# Editing a nanobody against a Colwellia DUF4426 domain-containing protein

The target was a DUF4426 domain-containing protein from Colwellia.

Target sequence: MKYITAIVFSFLSLNVIAEDGLVTQFVITKTIKISEESETRQIYNNAVLVNFNDVHSIDFKGQYTFKITTRTDDFKKVNLLINLKDISTGKPYYVGGHAMDLTVGDSASFELNHSNTNITYSVQLDTSYGKLP

Starting nanobody, numbered sequentially rather than by an antibody scheme: QVQLQESGGGLVQPGGSLRLSCAASGTTIRDRAMGWYRQAPGKERELVASIFYLDFTRYAESVEGRFTISRDNVKNTLYLQMNSLKPEDTAMYYCRDKLSGSWGQGTQVTVSS

Predicted structure:
């Protein structure tokens, strides 16, 4: 009895590599502790579309400089390095950086440590593919 | 262990509406990154809509203005309201927890005249 050959397609398509970039949507929450029982929160939401294996630095006027560095061999598992500068106070300062490994489509959250104990920055991050212009 | 169960798919005429549901267990979905994806035969699975921290949303260009993602945090259920459906919306629709990477089993939506 001869077997019937079946064609099996891998769902991990390589065409995403050539035409797609990384969309990174983020929320930055700046928490300022005013007293033991009082704080304010400043929330900033935006998104960027970036090339893989590249460095992008985007100024969100009067708020943040968001720098994202991506490294990947397969355009699915990506090493991301996020660097954040707060430019809201008239004297820009480096908040911190965070490196992570994720699969495109994942989300992540992290806090950026800063020596100022009354201000905390948290970042919520979500990723997807997007078409490059 | 996160488990996701989709429902609400079916056959509908062009111009019609459906609401998909995704019941979640093993996590609470409040403020959690969640998404609806779809896969048509012979095509790659694609993001349709996502809901993110503080209920910020994003939509694929092809569904913007027609689809609405939402959630009921009491029922721990994610929704996709699909209006003005077109034949090209025909696909298997999947719910995803974007933090754990877990998928549901999918629900079929077929838009046919």
């Amino acid at each position: 009895m001869k077997y019937i050959t079946a064609i099996v397609f891998s769902f991990l398509s390589l065409n995403v590599i050539a035409e797609d970039g990384l969309v990174t949507q983020f929320v930055i929450t700046k928490t300022i502790k005013i007293s033991e029982e009082s704080e304010t929160r400043q929330i900033y939401n935006n998104a960027v579309l970036v090339n893989f294996n590249d460095v992008h630095s985007i100024d969100f006027k009067g708020q943040y400089t968001f720098k994202i560095t991506t490294r990947t061999d397969d355009f699915k598992k990506v090493n991301l390095l996020i660097n954040l500068k707060d430019i809201s106070t008239g004297k820009p300062y480096y908040v911190g950086g965070h490196a992570m490994d994720l699969t495109v489509g994942d989300s992540a959250s992290f806090e950026l440590n800063h020596s100022n104990t009354n201000i905390t920055y948290s970042v919520q991050l979500d990723t997807s593919y997007g078409k490059l212009p | 262990q996160v488990q996701l169960q989709e429902s609400g798919g079916g056959l509908v005429q062009p111009g019609g509406s459906l609401r998909l549901s995704c019941a979640a267990s093993g996590t609470t979905i409040r403020d959690r990154a969640m998404g609806w994806y779809r896969q048509a035969p012979g095509k790659e699975r694609e993001l349709v809509a996502s809901i993110f921290y503080l209920d910020f949303t994003r939509y694929a260009e092809s569904v913007e203005g027609r689809f609405t993602i939402s959630r009921d945090n009491v029922k721990n259920t994610l929704y996709l309201q699909m209006n003005s459906l077109k034949p090209e919306d025909t696909a298997m629709y999947y719910c995803r927890d974007k933090l754990s990477g877990s998928w549901g089993q999918g629900t079929q939506v077929t838009v046919s005249s």

All structures and outcomes here were computed predictions about the interface, not measurements.

## The CDR2 tyrosine

Round 1 tried Tyr53Ser, and the bottom line was far poorer predicted binding than for the starting design, which remained the reference (the best design so far). The binder's Tyr53 had rested against target Val27 and Gln124, whereas the serine variant could not be placed reliably. Serine keeps a hydroxyl but lacks the ring, so the ring's reach and surface probably mattered.

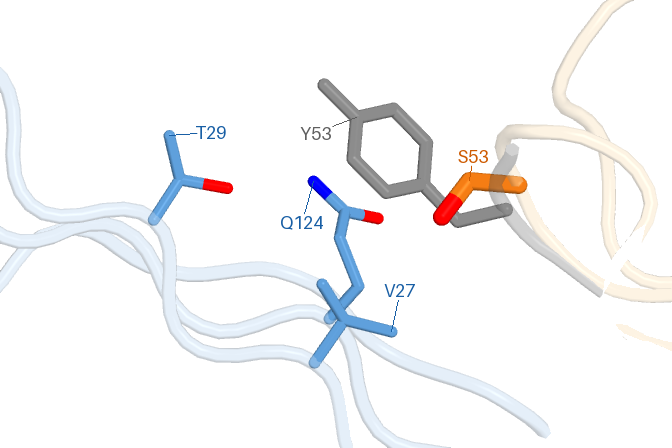
Tyr53Ser overlaid on the earlier pose near target Val27, Thr29 and Gln124, with the old side chain gray, the new one orange and target residues blue. Throughout, dashed lines are the polar contacts of just the one model drawn; the text goes by what most predictions agree on, which may be fewer bonds.

## CDR3 and the target loop

Round 2's Leu99Ala likely favored complex formation, according to the prediction, and was carried forward. The binder's Leu99 had only grazed target Ser107 and Ala108, while Ala99 formed a hydrogen bond to Ser107 through its backbone. Trimming a bulky, little-used side chain may have let the main chain settle against the target.

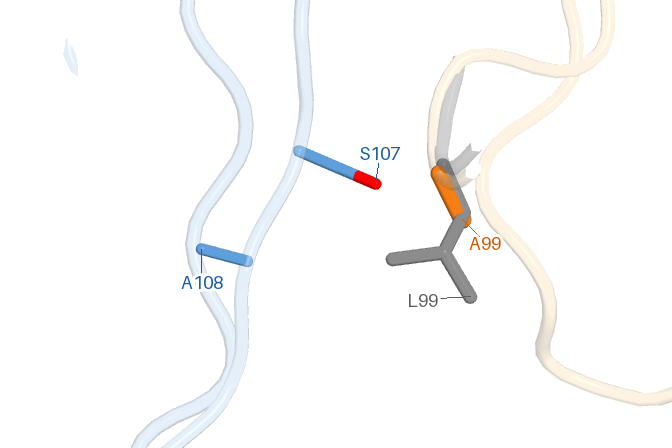
Leu99Ala beside target Ser107 and Ala108.

Round 3 tried Arg96Lys, and the computed call was better, making this the new reference. In the previous one, the binder's Arg96 had formed a salt bridge with target Asp106. Lysine kept it and restored a hydrogen bond to the target's Gly105 backbone, seen earlier in the starting design. The binder's Lys98 also gained contact with Asp106. A more compact positive group seemed to suit this acidic loop.

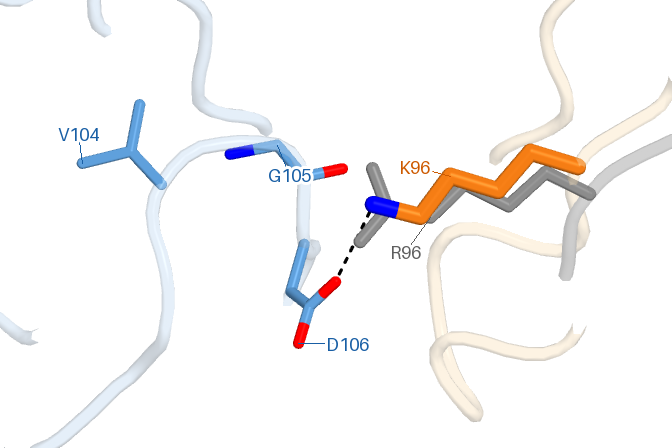
Arg96Lys beside target Val104, Gly105 and Asp106.

## CDR2 across the target strands

For Leu54His in round 4, the computed guess was greatly weakened binding, and the edit was dropped. The binder's Leu54 had leaned on target Ile43, an ordinary hydrophobic pairing. Histidine yielded no trustworthy complex, perhaps because its polar ring was a poor substitute for a branched hydrocarbon.

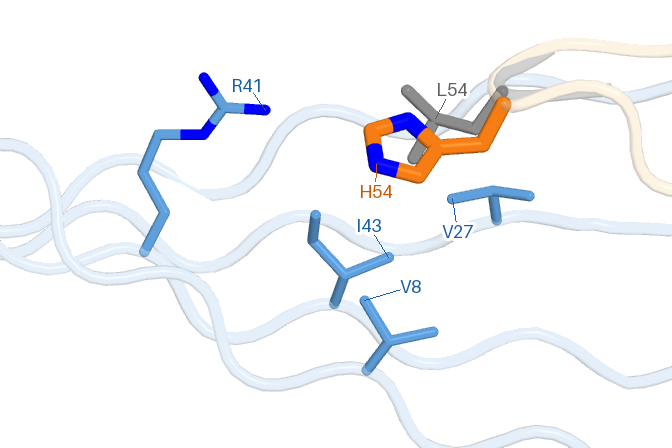
Leu54His overlaid on the earlier pose near target Val27, Arg41 and Ile43.

In round 5, the predicted effect of Arg58Met on binding, judged against the reference, was a large reduction, so arginine stayed. The binder's Arg58 had lain against target Gln25 and hydrogen-bonded to Ser128. With methionine, the binder's placement became uncertain. Methionine is long but lacks a charged, hydrogen-donating tip, which suggested that length alone was not enough.

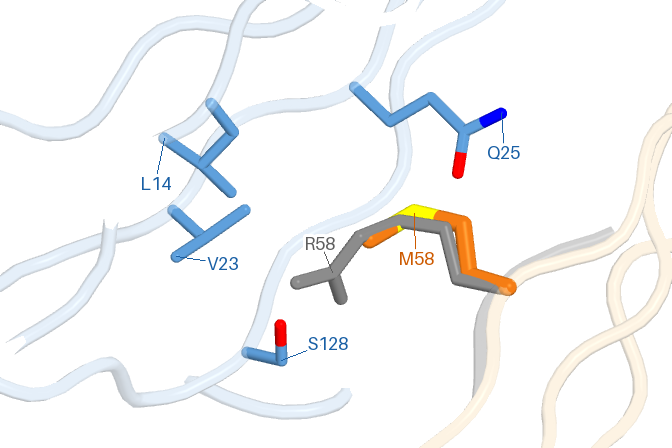
Arg58Met overlaid on the earlier pose near target Val23, Gln25 and Ser128.

Once Phe52Tyr was introduced in round 6, the modelled interaction weakened sharply, and the reference stood. The binder's Phe52 had spanned two target strands, touching Gln25, Phe26 and Val27 on one and Gln124, Leu125 and Asp126 on the other. Tyrosine gave no dependable arrangement. Its added hydroxyl may have found neither room nor a partner in such close surroundings.

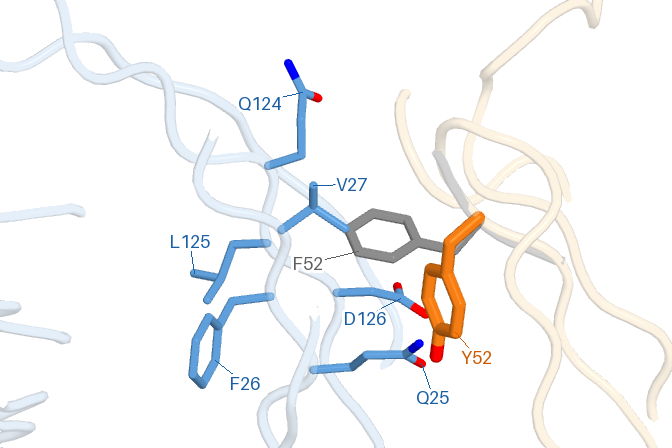
Phe52Tyr overlaid on the earlier pose near target Gln25 to Val27 and Gln124 to Asp126.

Round 7's Phe56Ser was predicted to disfavor complex formation strongly and was discarded. The binder's Phe56 had covered target Val27 and Asn45, but the serine variant found no convincing fit. A small polar side chain probably supplied too little nonpolar surface here.

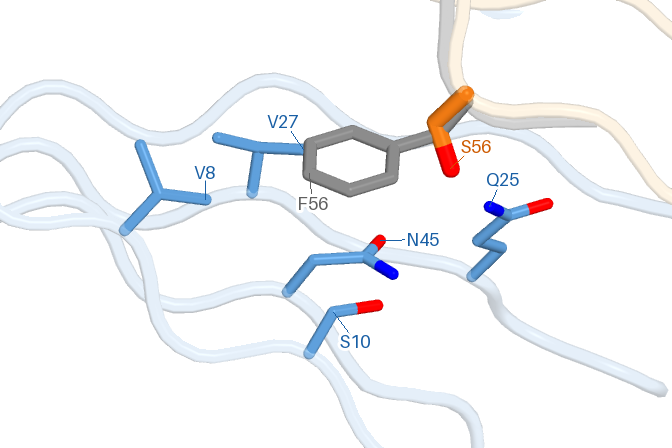
Phe56Ser overlaid on the earlier pose near target Gln25, Val27 and Asn45.

Round 8 tried Leu54Trp, and the computed call was far worse, so leucine stayed. Where Leu54 had met target Ile43, tryptophan left no reliable interface to inspect. Together with the histidine result, this suggested that shape mattered, since a large hydrophobic ring could not replace leucine either.

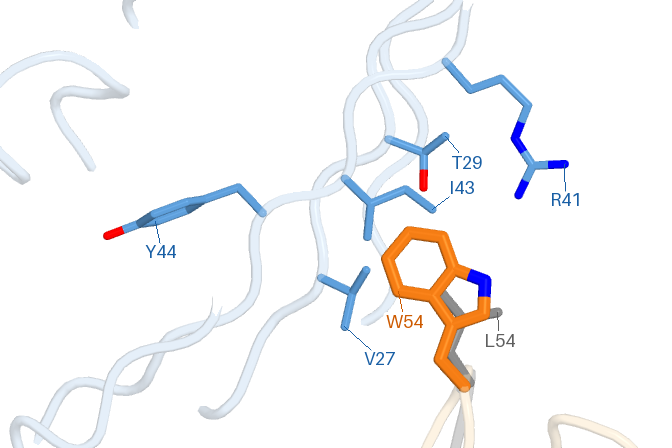
Leu54Trp overlaid on the earlier pose near target Val27, Arg41 and Ile43.

## Small residues facing target Asp126

The bottom line on Ala33Asp, in round 9, was much poorer predicted binding, and it was not kept. Ala33, in the binder's CDR1, had only brushed target Ser107 and Asp126. The variant could not be positioned with confidence, plausibly because it brought a negative charge near Asp126, the salt-bridge partner of the binder's Lys98. A light contact does not mean that a position is free to change.

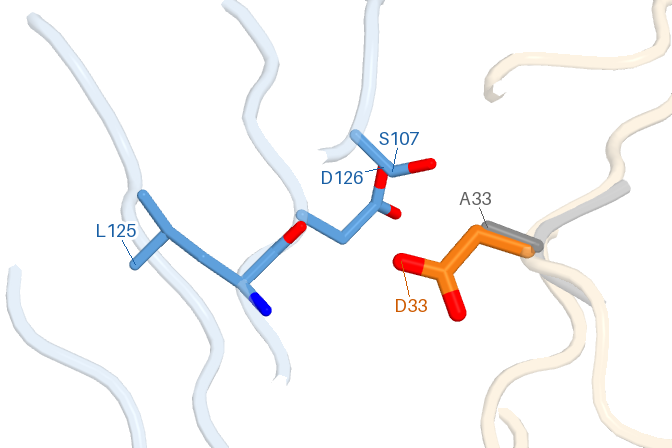
Ala33Asp overlaid on the earlier pose near target Ser107, Leu125 and Asp126.

Round 10's Ser50Pro likely disfavored complex formation, by a wide computed margin, and was set aside. The binder's Ser50 had made only glancing contact with target Asp126, too little to explain why the variant lacked a credible pose. Proline restricts the backbone and removes its amide hydrogen, so it may have distorted the start of CDR2.

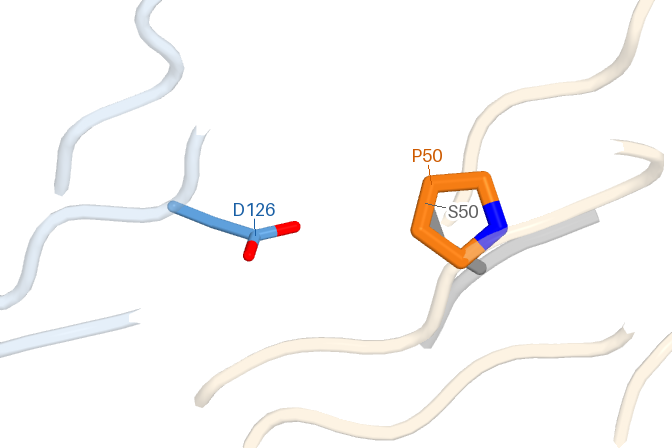
Ser50Pro overlaid on the earlier pose near target Asp126.

## Polar contacts in CDR2 and CDR3

For Arg58Asn in round 11, the computed guess was weaker binding, and the reference held. The binder's Asn58 only skimmed target Gln25 and lost arginine's hydrogen bond to Ser128, probably for lack of reach. The setback was smaller than with methionine, hinting that polarity counted for something here.

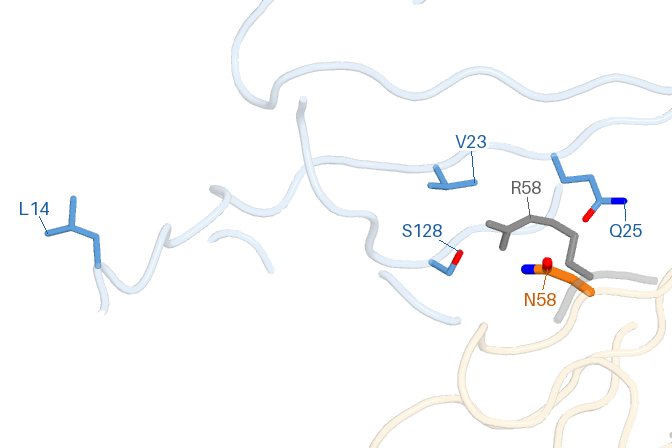
Arg58Asn beside target Val23, Gln25 and Ser128.

In round 12, the effect of Ala99Pro on predicted binding was a large reduction from the reference, so alanine stayed. The binder's Pro99 hardly met target Ser107, and alanine's backbone hydrogen bond was gone. Its neighbors suffered too: Lys96 lost its bond to the target's Gly105 backbone, and Lys98 lost both its contact with Asp106 and its backbone pairing with Ser107. Proline cannot donate a backbone hydrogen bond, and its rigidity probably displaced this whole stretch of CDR3.

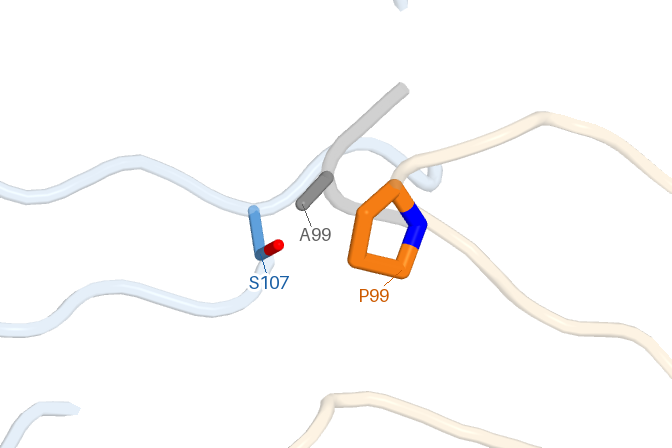
Ala99Pro beside target Ser107.

Once Arg58Pro was introduced in round 13, the predicted interaction weakened greatly, and the edit was rejected. The binder's Arg58 had reached target Gln25 and Ser128, while the proline variant had no well-defined placement. Proline offers neither length nor a polar tip, and it may also have strained the binder's backbone.

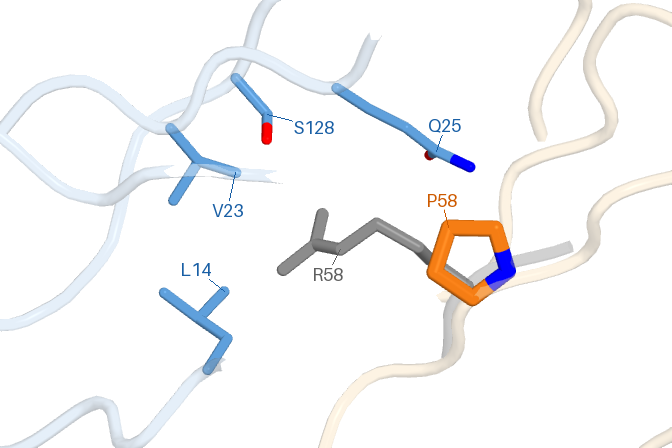
Arg58Pro overlaid on the earlier pose near target Val23, Gln25 and Ser128.

## The hydrophobic face of CDR2

Round 14's Phe56Leu was predicted to favor complex formation, and it joined the reference. The binder's Leu56 kept contact with target Asn45 but gave up Val27. Elsewhere, binder Leu54 eased off target Ile43, while binder Lys98 gained contact with target Gly105. The local contacts did not explain the gain, though a smaller hydrophobic residue may have let the binder seat more favorably at CDR3.

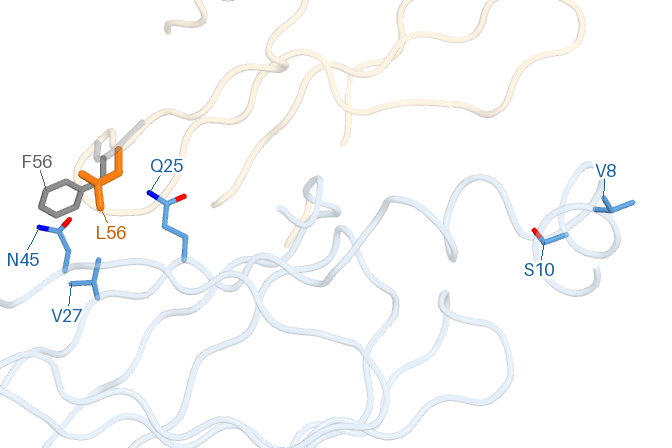
Phe56Leu beside target Gln25, Val27 and Asn45.

Round 15 tried Leu54His on this new reference, and the computed guess was again much weaker binding, so leucine remained. By now the binder's Leu54 only grazed target Val27 and Ile43, yet histidine still left the complex unresolved. Lost packing could hardly account for that, and an effect of polarity or loop shape seemed more plausible.

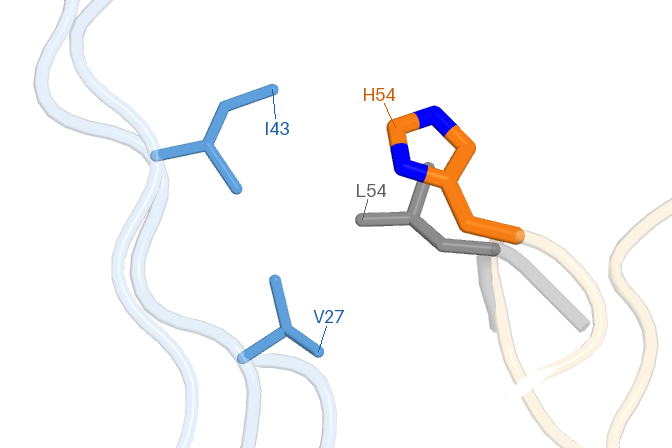
Leu54His overlaid on the earlier pose near target Val27 and Ile43.

In round 16, the modelled effect of Leu56Tyr on binding was a steep reduction, leaving the reference unchanged. The binder's Leu56 had sat against target Asn45, but tyrosine produced no secure fit. Leucine and phenylalanine had both been accommodated here, unlike serine and tyrosine, which pointed to a preference for a wholly nonpolar side chain.

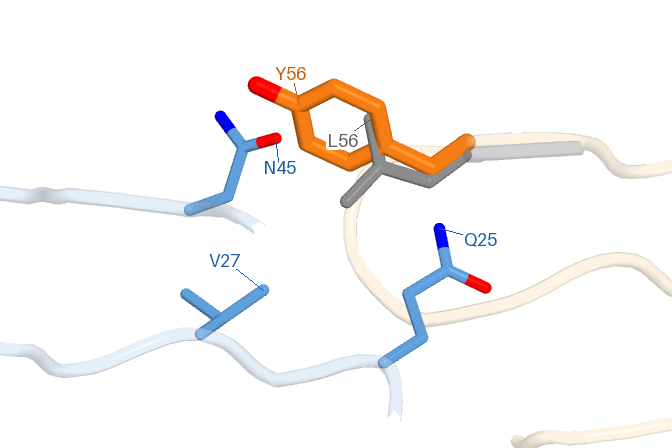
Leu56Tyr overlaid on the earlier pose near target Gln25, Val27 and Asn45.

The bottom line on Phe52Leu, in round 17, was far poorer predicted binding, and phenylalanine stayed. The binder's Phe52 had been pressing on target Gln25, Phe26 and Gln124 to Asp126, and leucine gave no reliable complex. The same swap had helped at position 56, but bridging two strands probably required the broad, flat ring.

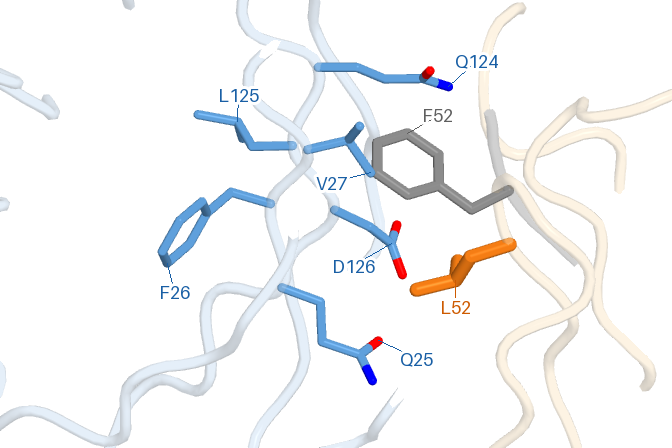
Phe52Leu overlaid on the earlier pose near target Gln25 to Val27 and Gln124 to Asp126.

Round 18 returned to Phe52Tyr, which was again predicted to disfavor complex formation strongly and was dropped. Phenylalanine's contacts across the two target strands once more gave way to an uncertain placement. The hydroxyl seemed unwelcome whether the binder had phenylalanine or leucine at position 56.

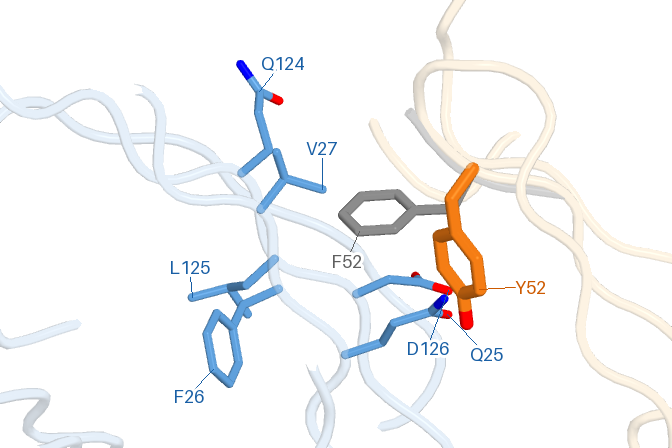
Phe52Tyr overlaid on the earlier pose near target Gln25 to Val27 and Gln124 to Asp126.

## The whole interface

The best design carried Leu99Ala, Arg96Lys and Phe56Leu. It was predicted to bind far better than the start, with a confidently modelled interface.

Final sequence: QVQLQESGGGLVQPGGSLRLSCAASGTTIRDRAMGWYRQAPGKERELVASIFYLDLTRYAESVEGRFTISRDNVKNTLYLQMNSLKPEDTAMYYCKDKASGSWGQGTQVTVSS

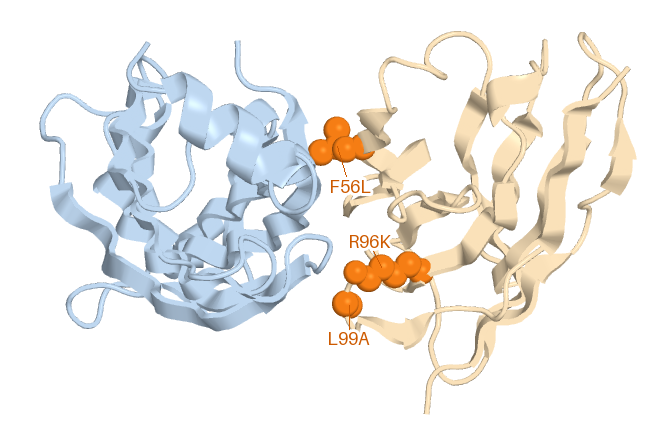
The final complex, with the target pale blue, the binder pale orange and the side chains that differ from the start as orange spheres.

Against the target's strands, the predictions favored closely fitted CDR2 side chains: phenylalanine at 52 spanning two strands, tyrosine at 53 on Val27 and Gln124, leucines at 54 and 56, and a long, polar arginine at 58 along Gln25.

Around the target's loop, they favored positive charge and an available backbone in CDR3. Binder Lys96 paired with target Asp106 and binder Lys98 with target Asp126, while the main chains of Lys98 and the small Ala99 hydrogen-bonded to target Ser107.

In the binder, the predictions argued against shrinking the rings at 52 or 53, adding hydroxyls at 52 or 56, putting histidine or tryptophan at 54, or replacing Arg58. They also disfavored aspartate at 33, near target Asp126, and proline at 50, 58 or 99.